Student: One residue on this target stands out: a tryptophan, broad, flat and aromatic, sitting in a strand where a binder can reach it. The target is a DUF5675 domain-containing protein known from a marine sediment metagenome, and the sequence I have may be only one domain of it. The starting binder is a minibinder of 74 residues.

Target: MTLVTLTRFAYSPYGTFGKLFLNPKQYWFTVERPWMKNERNISCFPIGEYDLELGTFYRNTKDTSDDYSVYNVLAVPGRSLIKIHIANTPSDVKGCVGIGMTLGFIKNQWAVTSSRVAFKKFMERMDGVKKARLIVENLETGVLK

Starting binder: MTLREAAEEAMKRYDFTDEEKAILLEGLELDGGEDVESKFSEIVIVYLAFLVKEGNMTPEKVKKKFKKIRKFLR

The predicted pose of the binder on its target:
Amino acid sequence: MTLVTLTRFAYSPYGTFGKLFLNPKQYWFTVERPWMKNERNISCFPIGEYDLELGTFYRNTKDTSDDYSVYNVLAVPGRSLIKIHIANTPSDVKGCVGIGMTLGFIKNQWAVTSSRVAFKKFMERMDGVKKARLIVENLETGVLK
Amino acid sequence: MTLREAAEEAMKRYDFTDEEKAILLEGLELDGGEDVESKFSEIVIVYLAFLVKEGNMTPEKVKKKFKKIRKFLR
Repeated sequence: MTLVTLTRFAYSPYGTFGKLFLNPKQYWFTVERPWMKNERNISCFPIGEYDLELGTFYRNTKDTSDDYSVYNVLAVPGRSLIKIHIANTPSDVKGCVGIGMTLGFIKNQWAVTSSRVAFKKFMERMDGVKKARLIVENLETGVLK
Repeated sequence: MTLREAAEEAMKRYDFTDEEKAILLEGLELDGGEDVESKFSEIVIVYLAFLVKEGNMTPEKVKKKFKKIRKFLR
């Protein structure tokens, strides 16, 4: 089974940042909401182990041509619709994980950059994977690399 | 943005006392040294400043955590 690891290295009122690994050499940066005790729409979700399942992200736009495939994070306590999707800033997400190529500063926010590029590469590497396992951890609880 | 610029912004946003400033700047080795360019350190510095504001941080703890996170980010 494919294993995906989200290692968070920074928590603050201005966002939560990490790396999303498929393996030690293949990773992308992540952005999430601050930790706010798992409160819906304002907090990142808890550390732990989850199942990922391929689904569809329905964009709320003029037409459905903007919809795209994403992985859903299943069975998050007290949450629903948690996904790994295109987003650059903490304000672009409400509990989901945004993915990017680098860390940066965008629209007066600490952020990840080039989210569309990062997401494309991640999904290409995940091609053919309908289900995977996600580990979400804090750097402070793991061994230094 | 430089490490000093990121630290100054964070200290302003968190309304640091002189004592808190000393802890952060000493831990980052900015209390008397030259400023350096670092893209990845900006987010880490904002996080470390938050931890200093929360309390229980010393310059030694700031330095150790900064080194750990920067190694992780390489």

What surrounds that tryptophan, and how does the binder meet it?

Tutor: It is the target's W110, with the target's F17, L103 and Y14 also in the site. The binder's M1, E42 and I43 rest on W110. Further along helix 3, the binder's Y47 and F50 cover the target's A10 to P13, while helix 4 brings F72 and its neighbours to F9 and L139. The structures and the outcomes are all computed, not measured, so read every effect on binding as a model's forecast. Whether any of these designs really binds is unknown.

Student: Does Y47K leave the binder's affinity intact?

Tutor: No, affinity is predicted to drop. In the parent sequence, Y47 sits in helix 3 and lays its ring against the target's A10 and Y11. In the mutant, K47 has no reliably modelled position, so that contact can't be counted on. A likely reason is that a flexible, charged chain is a poor substitute for an aromatic ring here. The parent sequence stays as it is.

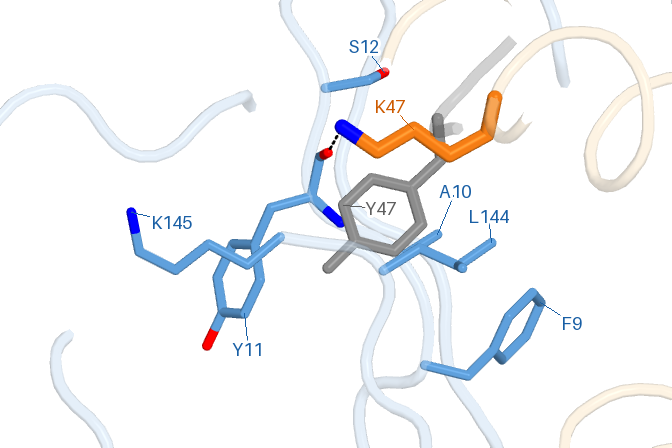
Close-up of Y47K, with the old side chain in gray, the new one in orange and the target's residues, including A10 and Y11, in blue. Only one of the repeated predictions is pictured each time, with dashes for its possible hydrogen bonds; the text counts only contacts that most of the models share.

Student: If we make Y47F+K68L, do we lose affinity?

Tutor: No, affinity is predicted to hold at about the same level. F47 keeps the contacts with the target's A10 and Y11 and adds F9. On helix 4, K68 touches the target's L139, and L68 touches both L139 and E140. The retained ring at 47 probably helps, but the edits come as a pair, so the result can't be divided between them. With no gain, neither is carried forward.

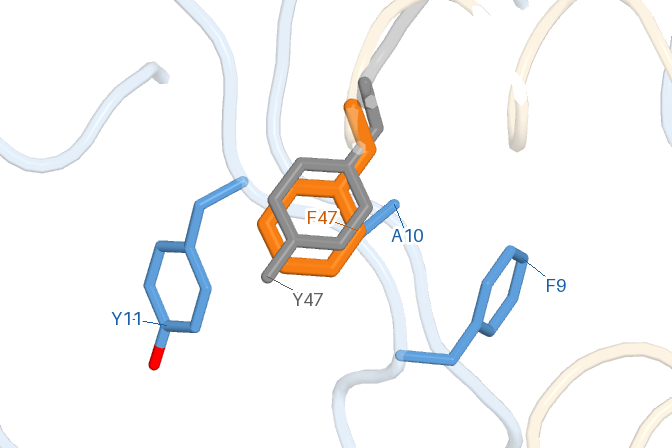
Close-up of Y47F, shown with the target's F9, A10 and Y11.

Student: Does the K65H mutant lose affinity for the target?

Tutor: No, its predicted affinity is preserved, roughly level with the parent sequence. K65, on helix 4, lies against the target's E140 and forms a salt bridge with it. H65 still lies against E140, but the salt bridge is gone. The remaining contact may be enough to make up for that loss. The parent sequence keeps K65.

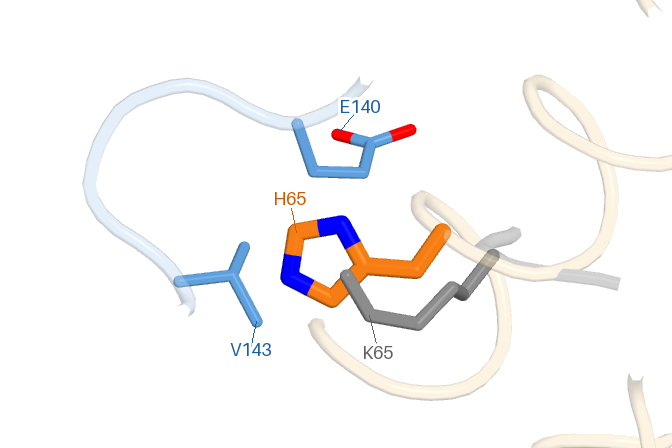
Close-up of K65H, shown with the target's E140 and V143.

Student: How is the thermodynamic favourability of binding affected by Y14H+K68D?

Tutor: It is predicted to be essentially unaffected. The binder's own Y14, on helix 1, stacks against the target's Y14; H14 stays against that residue and adds a hydrogen bond to it. D68 leaves the target's L139 and touches T141 instead, and the binder's F50 loses its contact with S12. Gains and losses may offset each other, though the pair doesn't show what either edit does alone. The parent sequence is unchanged.

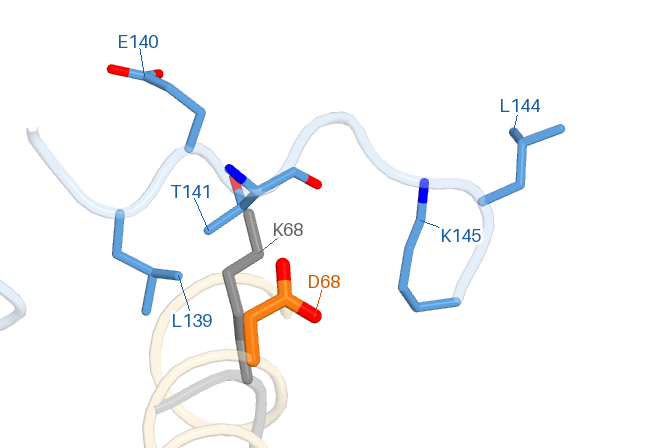
Close-up of K68D, shown with target residues including L139, E140 and T141.

Student: I would like to know how the K65R mutant compares with the parent sequence in its affinity for the target.

Tutor: It is predicted to outperform the parent sequence. R65 still lies against the target's E140, although the modelled salt bridge that K65 made is no longer seen. Nearby, the side chain of K68 gains a hydrogen bond to the backbone of L139. Arginine keeps a positive charge near an acidic residue, but so did lysine, so the contacts don't fully explain the gain. K65R is carried forward, and the parent sequence now has R65.

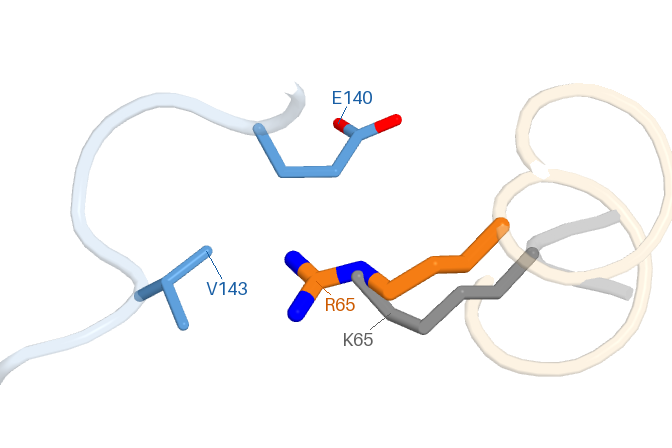
Close-up of K65R, shown with the target's E140 and V143.

Student: Would you expect E54K+F72M to loosen this binder's hold on the target?

Tutor: Yes, the hold is predicted to loosen greatly. E54, on helix 3, has no steady contact with the target, and K54 can't be placed with confidence. F72, on helix 4, is far more engaged: it packs against the target's T7, F9, K19, F21 and L139, and its backbone hydrogen-bonds to K19. M72 has no dependable position, so none of that is assured. The lost contacts point towards position 72, but this pair alone can't prove it. Both edits are dropped.

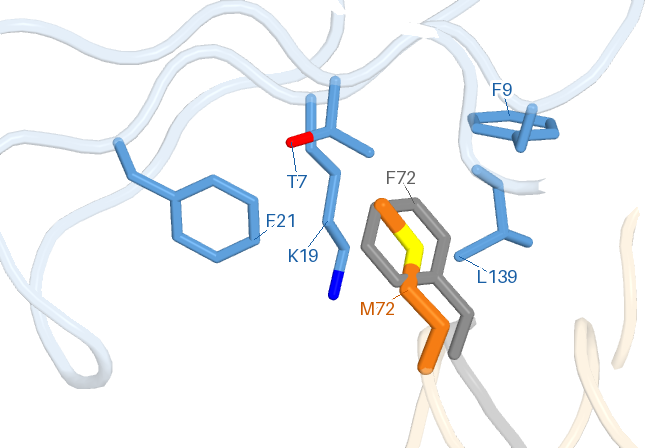
Close-up of F72M from the paired mutant, shown with the target's T7, F9, K19, F21 and L139.

Student: Does R65Y+L73Y leave the binder's affinity intact?

Tutor: No, affinity is predicted to drop steeply. Both residues are on helix 4, where R65 lies against the target's E140 and L73 against F9. Neither new tyrosine settles into a trustworthy position. Y65 also gives up the positive charge facing E140, which may contribute, but the two edits can't be told apart. The parent sequence keeps R65 and L73.

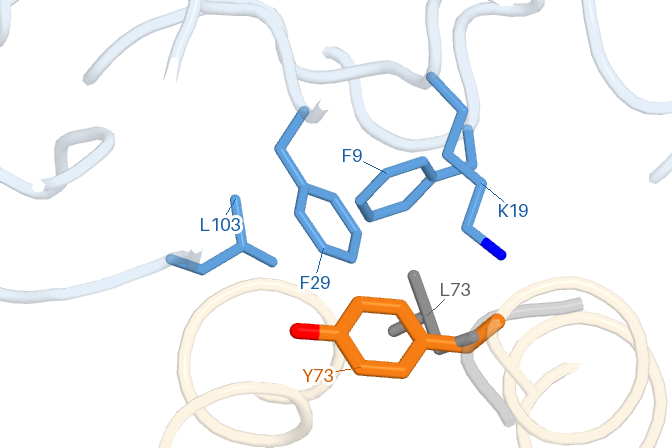
Close-up of L73Y, shown with the target's F9, K19, F29 and L103.

Student: If we make I69Y, do we lose affinity?

Tutor: Yes, affinity is predicted to fall. I69 nestles against the target's F9 from helix 4, whereas Y69 turns to L139 and E140. The binder's Y14 gains P13, and I43 and Y47 gain F9. In exchange, V46 lets go of the target's Y14, R65 of E140, and K68 of its hydrogen bond to the L139 backbone. The bulkier, more polar tyrosine probably doesn't suit the place beside F9. I69 stays.

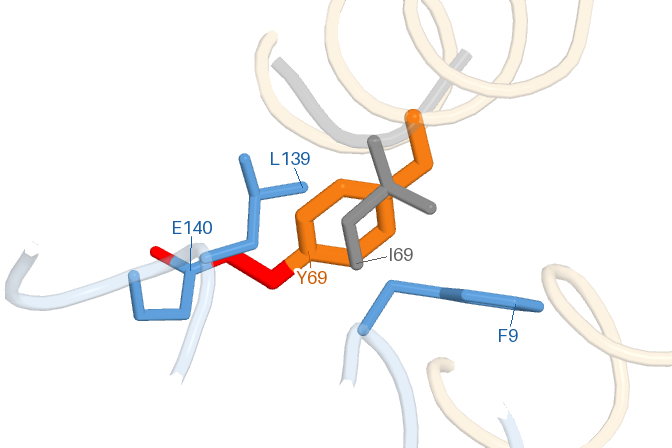
Close-up of I69Y, shown with the target's F9, L139 and E140.

Student: Does the F72M mutant, without E54K, lose affinity for the target?

Tutor: Yes, a large loss is predicted. As in the earlier pair, M72 has no reliable position, leaving F72's contacts with the target's T7, F9, K19, F21 and L139 unsupported. This edit alone is therefore enough for a severe predicted loss, while the effect of E54K remains unknown. Methionine has no aromatic ring, which may be what this spot misses. The parent sequence keeps F72.

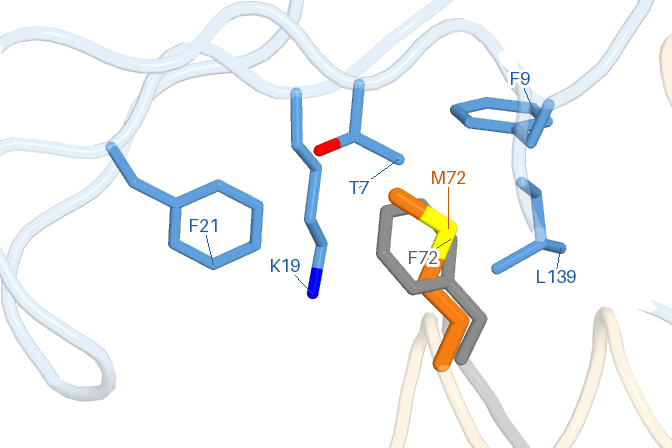
Close-up of F72M as a single edit, shown with the target's T7, F9, K19, F21 and L139.

Student: How is the thermodynamic favourability of binding affected by F72L?

Tutor: It is predicted to go down, though less severely than with F72M. L72 touches the same target residues as F72, and its backbone still hydrogen-bonds to K19. I69 even gains L139, and L73 gains F29, while K68 loses its hydrogen bond to the L139 backbone. Leucine is smaller and has no ring, so it probably fills the site less well even while touching the same residues. F72 stays again.

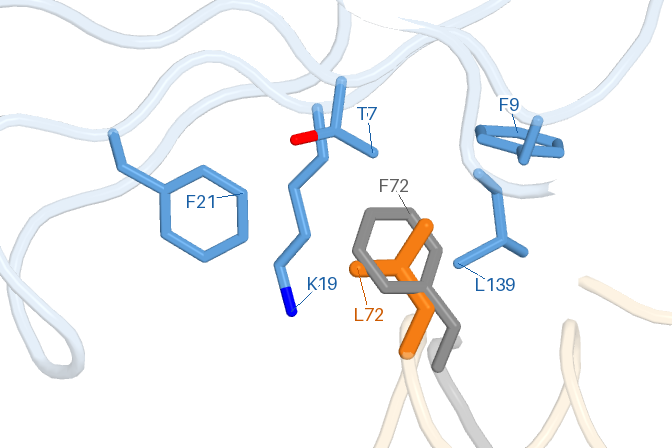
Close-up of F72L, shown with the target's T7, F9, K19, F21 and L139.

Student: How does the I43P+F50L mutant compare with the parent sequence in its affinity for the target?

Tutor: It is predicted to outperform the parent sequence. Near the start of helix 3, P43 keeps I43's contacts with the target's F17 and W110 but gives up L103. Further along, F50 covers S12 and P13, while L50 only grazes P13. E42 gains packing and a hydrogen bond with the target's Y14, and V44 meets F9, but the binder's R13 and Y14 both leave the target's Y14. The new contacts around E42 may help, yet nothing separates the two edits. Both are carried forward.

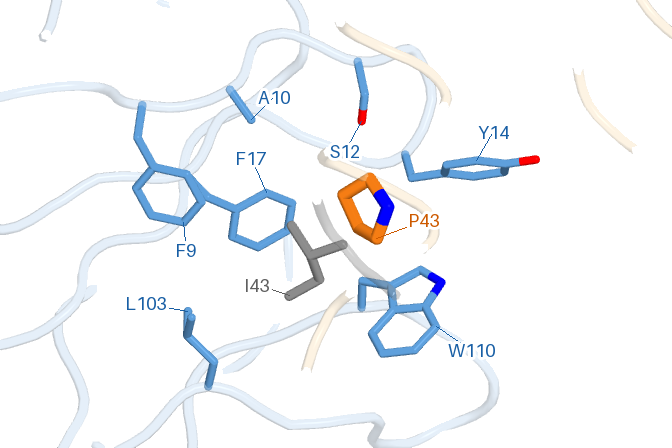
Close-up of I43P, shown with target residues including F9, Y14, F17, L103 and W110.

Student: Would you expect L50V to loosen this binder's hold on the target?

Tutor: Yes, the hold is predicted to loosen. L50 has only a light contact with the target's P13, and V50 has no steady contact at all. Valine is shorter, so it may simply not reach. The contact lost is small, so this explains the result only in part. The parent sequence keeps L50.

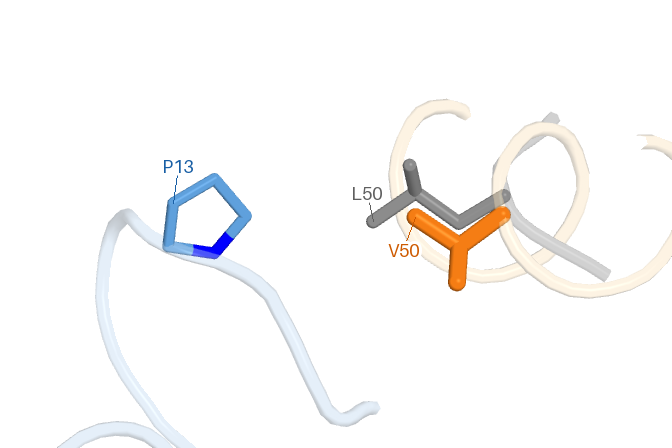
Close-up of L50V, shown with the target's P13.

Student: Does V44L leave the binder's affinity intact?

Tutor: No, affinity is predicted to drop sharply. V44, on helix 3, packs against the target's F9. L44 loses that contact and makes only a faint one with A10. Both side chains are nonpolar, so size is the likelier problem: leucine may be too large for this position. V44 stays.

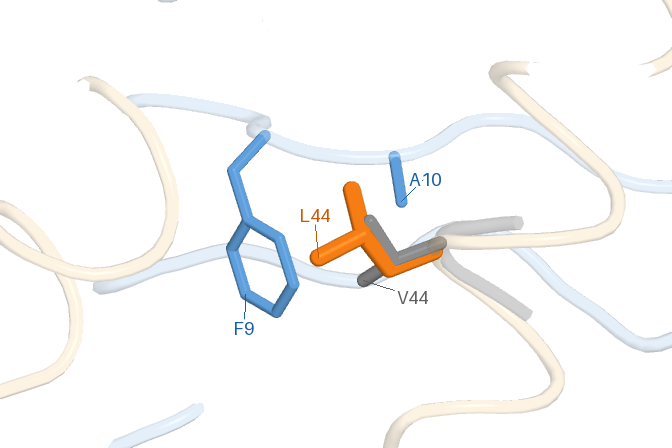
Close-up of V44L, shown with the target's F9 and A10.

Student: If we make P43K, do we lose affinity?

Tutor: Yes, affinity is predicted to fall a long way. P43 sits against the target's F17 and W110, and K43 has no position the model supports. A charged side chain is probably unwelcome beside two aromatic residues. The parent sequence keeps P43.

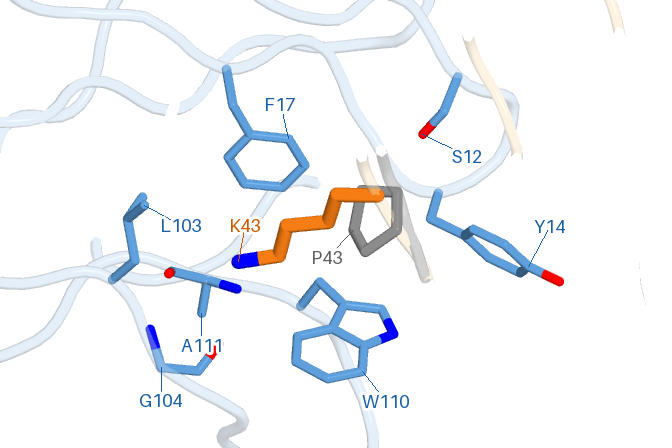
Close-up of P43K, with the mutant laid onto the earlier design's pose beside target residues including F17, L103 and W110.

Student: Does the F40K+K68E mutant lose affinity for the target?

Tutor: Yes, a large loss is predicted. F40, in the loop before helix 3, packs against the target's F9, F17, L103 and W110. K68 lies against L139, and its side chain hydrogen-bonds to that residue's backbone. Neither K40 nor E68 can be placed with confidence. Putting a charge in F40's greasy surroundings probably hurts, but the share due to K68E is unknown. Neither edit is kept.

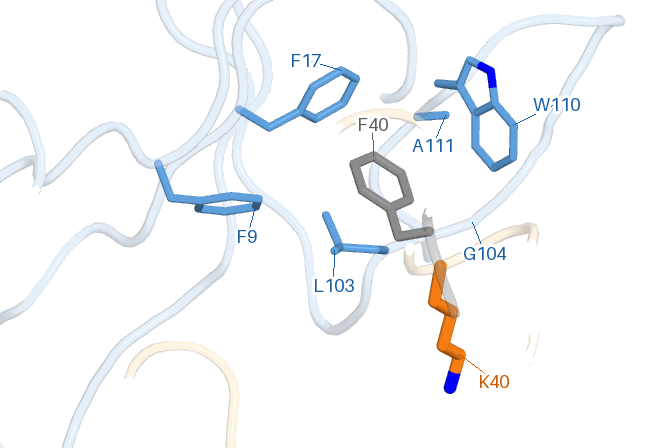
Close-up of F40K, shown with target residues including F9, F17, L103 and W110.

Student: How is the thermodynamic favourability of binding affected by E42F?

Tutor: It is predicted to go up. E42 packs against the target's Y14 and W110 and hydrogen-bonds to both. F42 gives up those hydrogen bonds but still packs against the same two residues. R13 regains the target's Y14, L50 sits more firmly on P13, and V46 trades P13 for S12. An aromatic ring probably suits this aromatic pair better than a charged side chain does. E42F is carried forward.

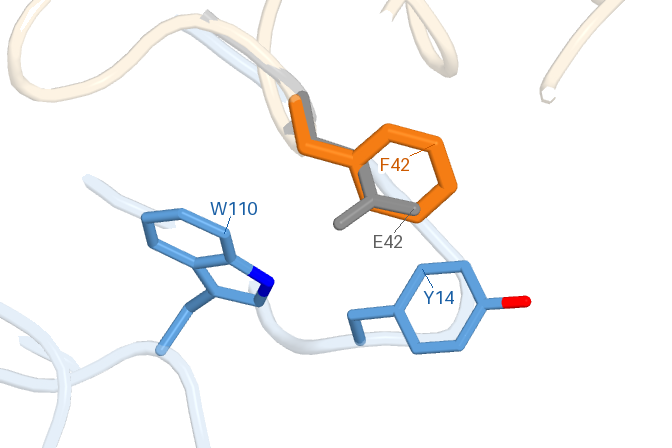
Close-up of E42F, shown with the target's Y14 and W110.

Student: Which design is the overall best, then?

Tutor: It is this last one, which combines K65R, I43P, F50L and E42F. It is predicted to bind far better than the starting binder.

Final binder: MTLREAAEEAMKRYDFTDEEKAILLEGLELDGGEDVESKFSFPVIVYLALLVKEGNMTPEKVKKRFKKIRKFLR

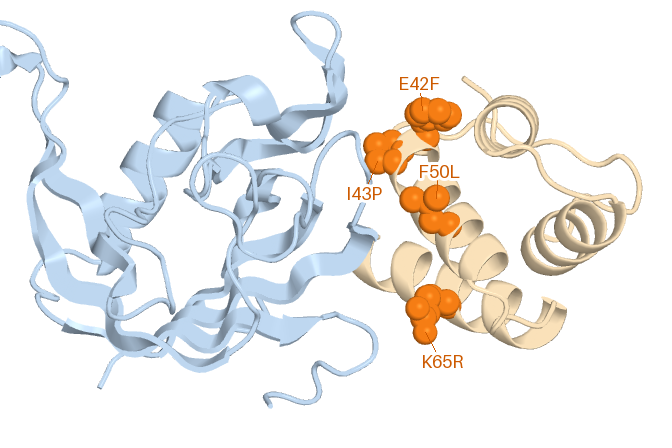
The whole final complex, with the target in pale blue, the binder in pale orange and the side chains that differ from the start as orange spheres.

Student: What does this target want from a binder?

Tutor: The predictions favor nonpolar and aromatic side chains across the centre. Position 72 has the clearest case: phenylalanine reaches the target's F9, F21 and L139, leucine is worse, and methionine is far worse. Around W110, they favor phenylalanine at 42 and a compact proline at 43, where lysine fails badly. Proline's advantage over isoleucine was only seen together with F50L. Phenylalanine at 40 also looks important, though its only test came with K68E.

Near the target's F9, they favor valine at 44 over leucine, and isoleucine at 69 over tyrosine. L73 touches F9 too, but its one replacement was paired with R65Y. At 47, an aromatic ring beside A10 and Y11 looks better than lysine; phenylalanine held level, though only alongside K68L. At 50, leucine beats valine against P13.

At the edge, arginine at 65 is favored opposite the acidic E140, with histidine about level with the original lysine. Position 68 near L139 seems more forgiving, since leucine and aspartate each appeared in pairs that held level. What to avoid is lysine against the aromatic centre, and extra bulk where a small side chain already fits against F9.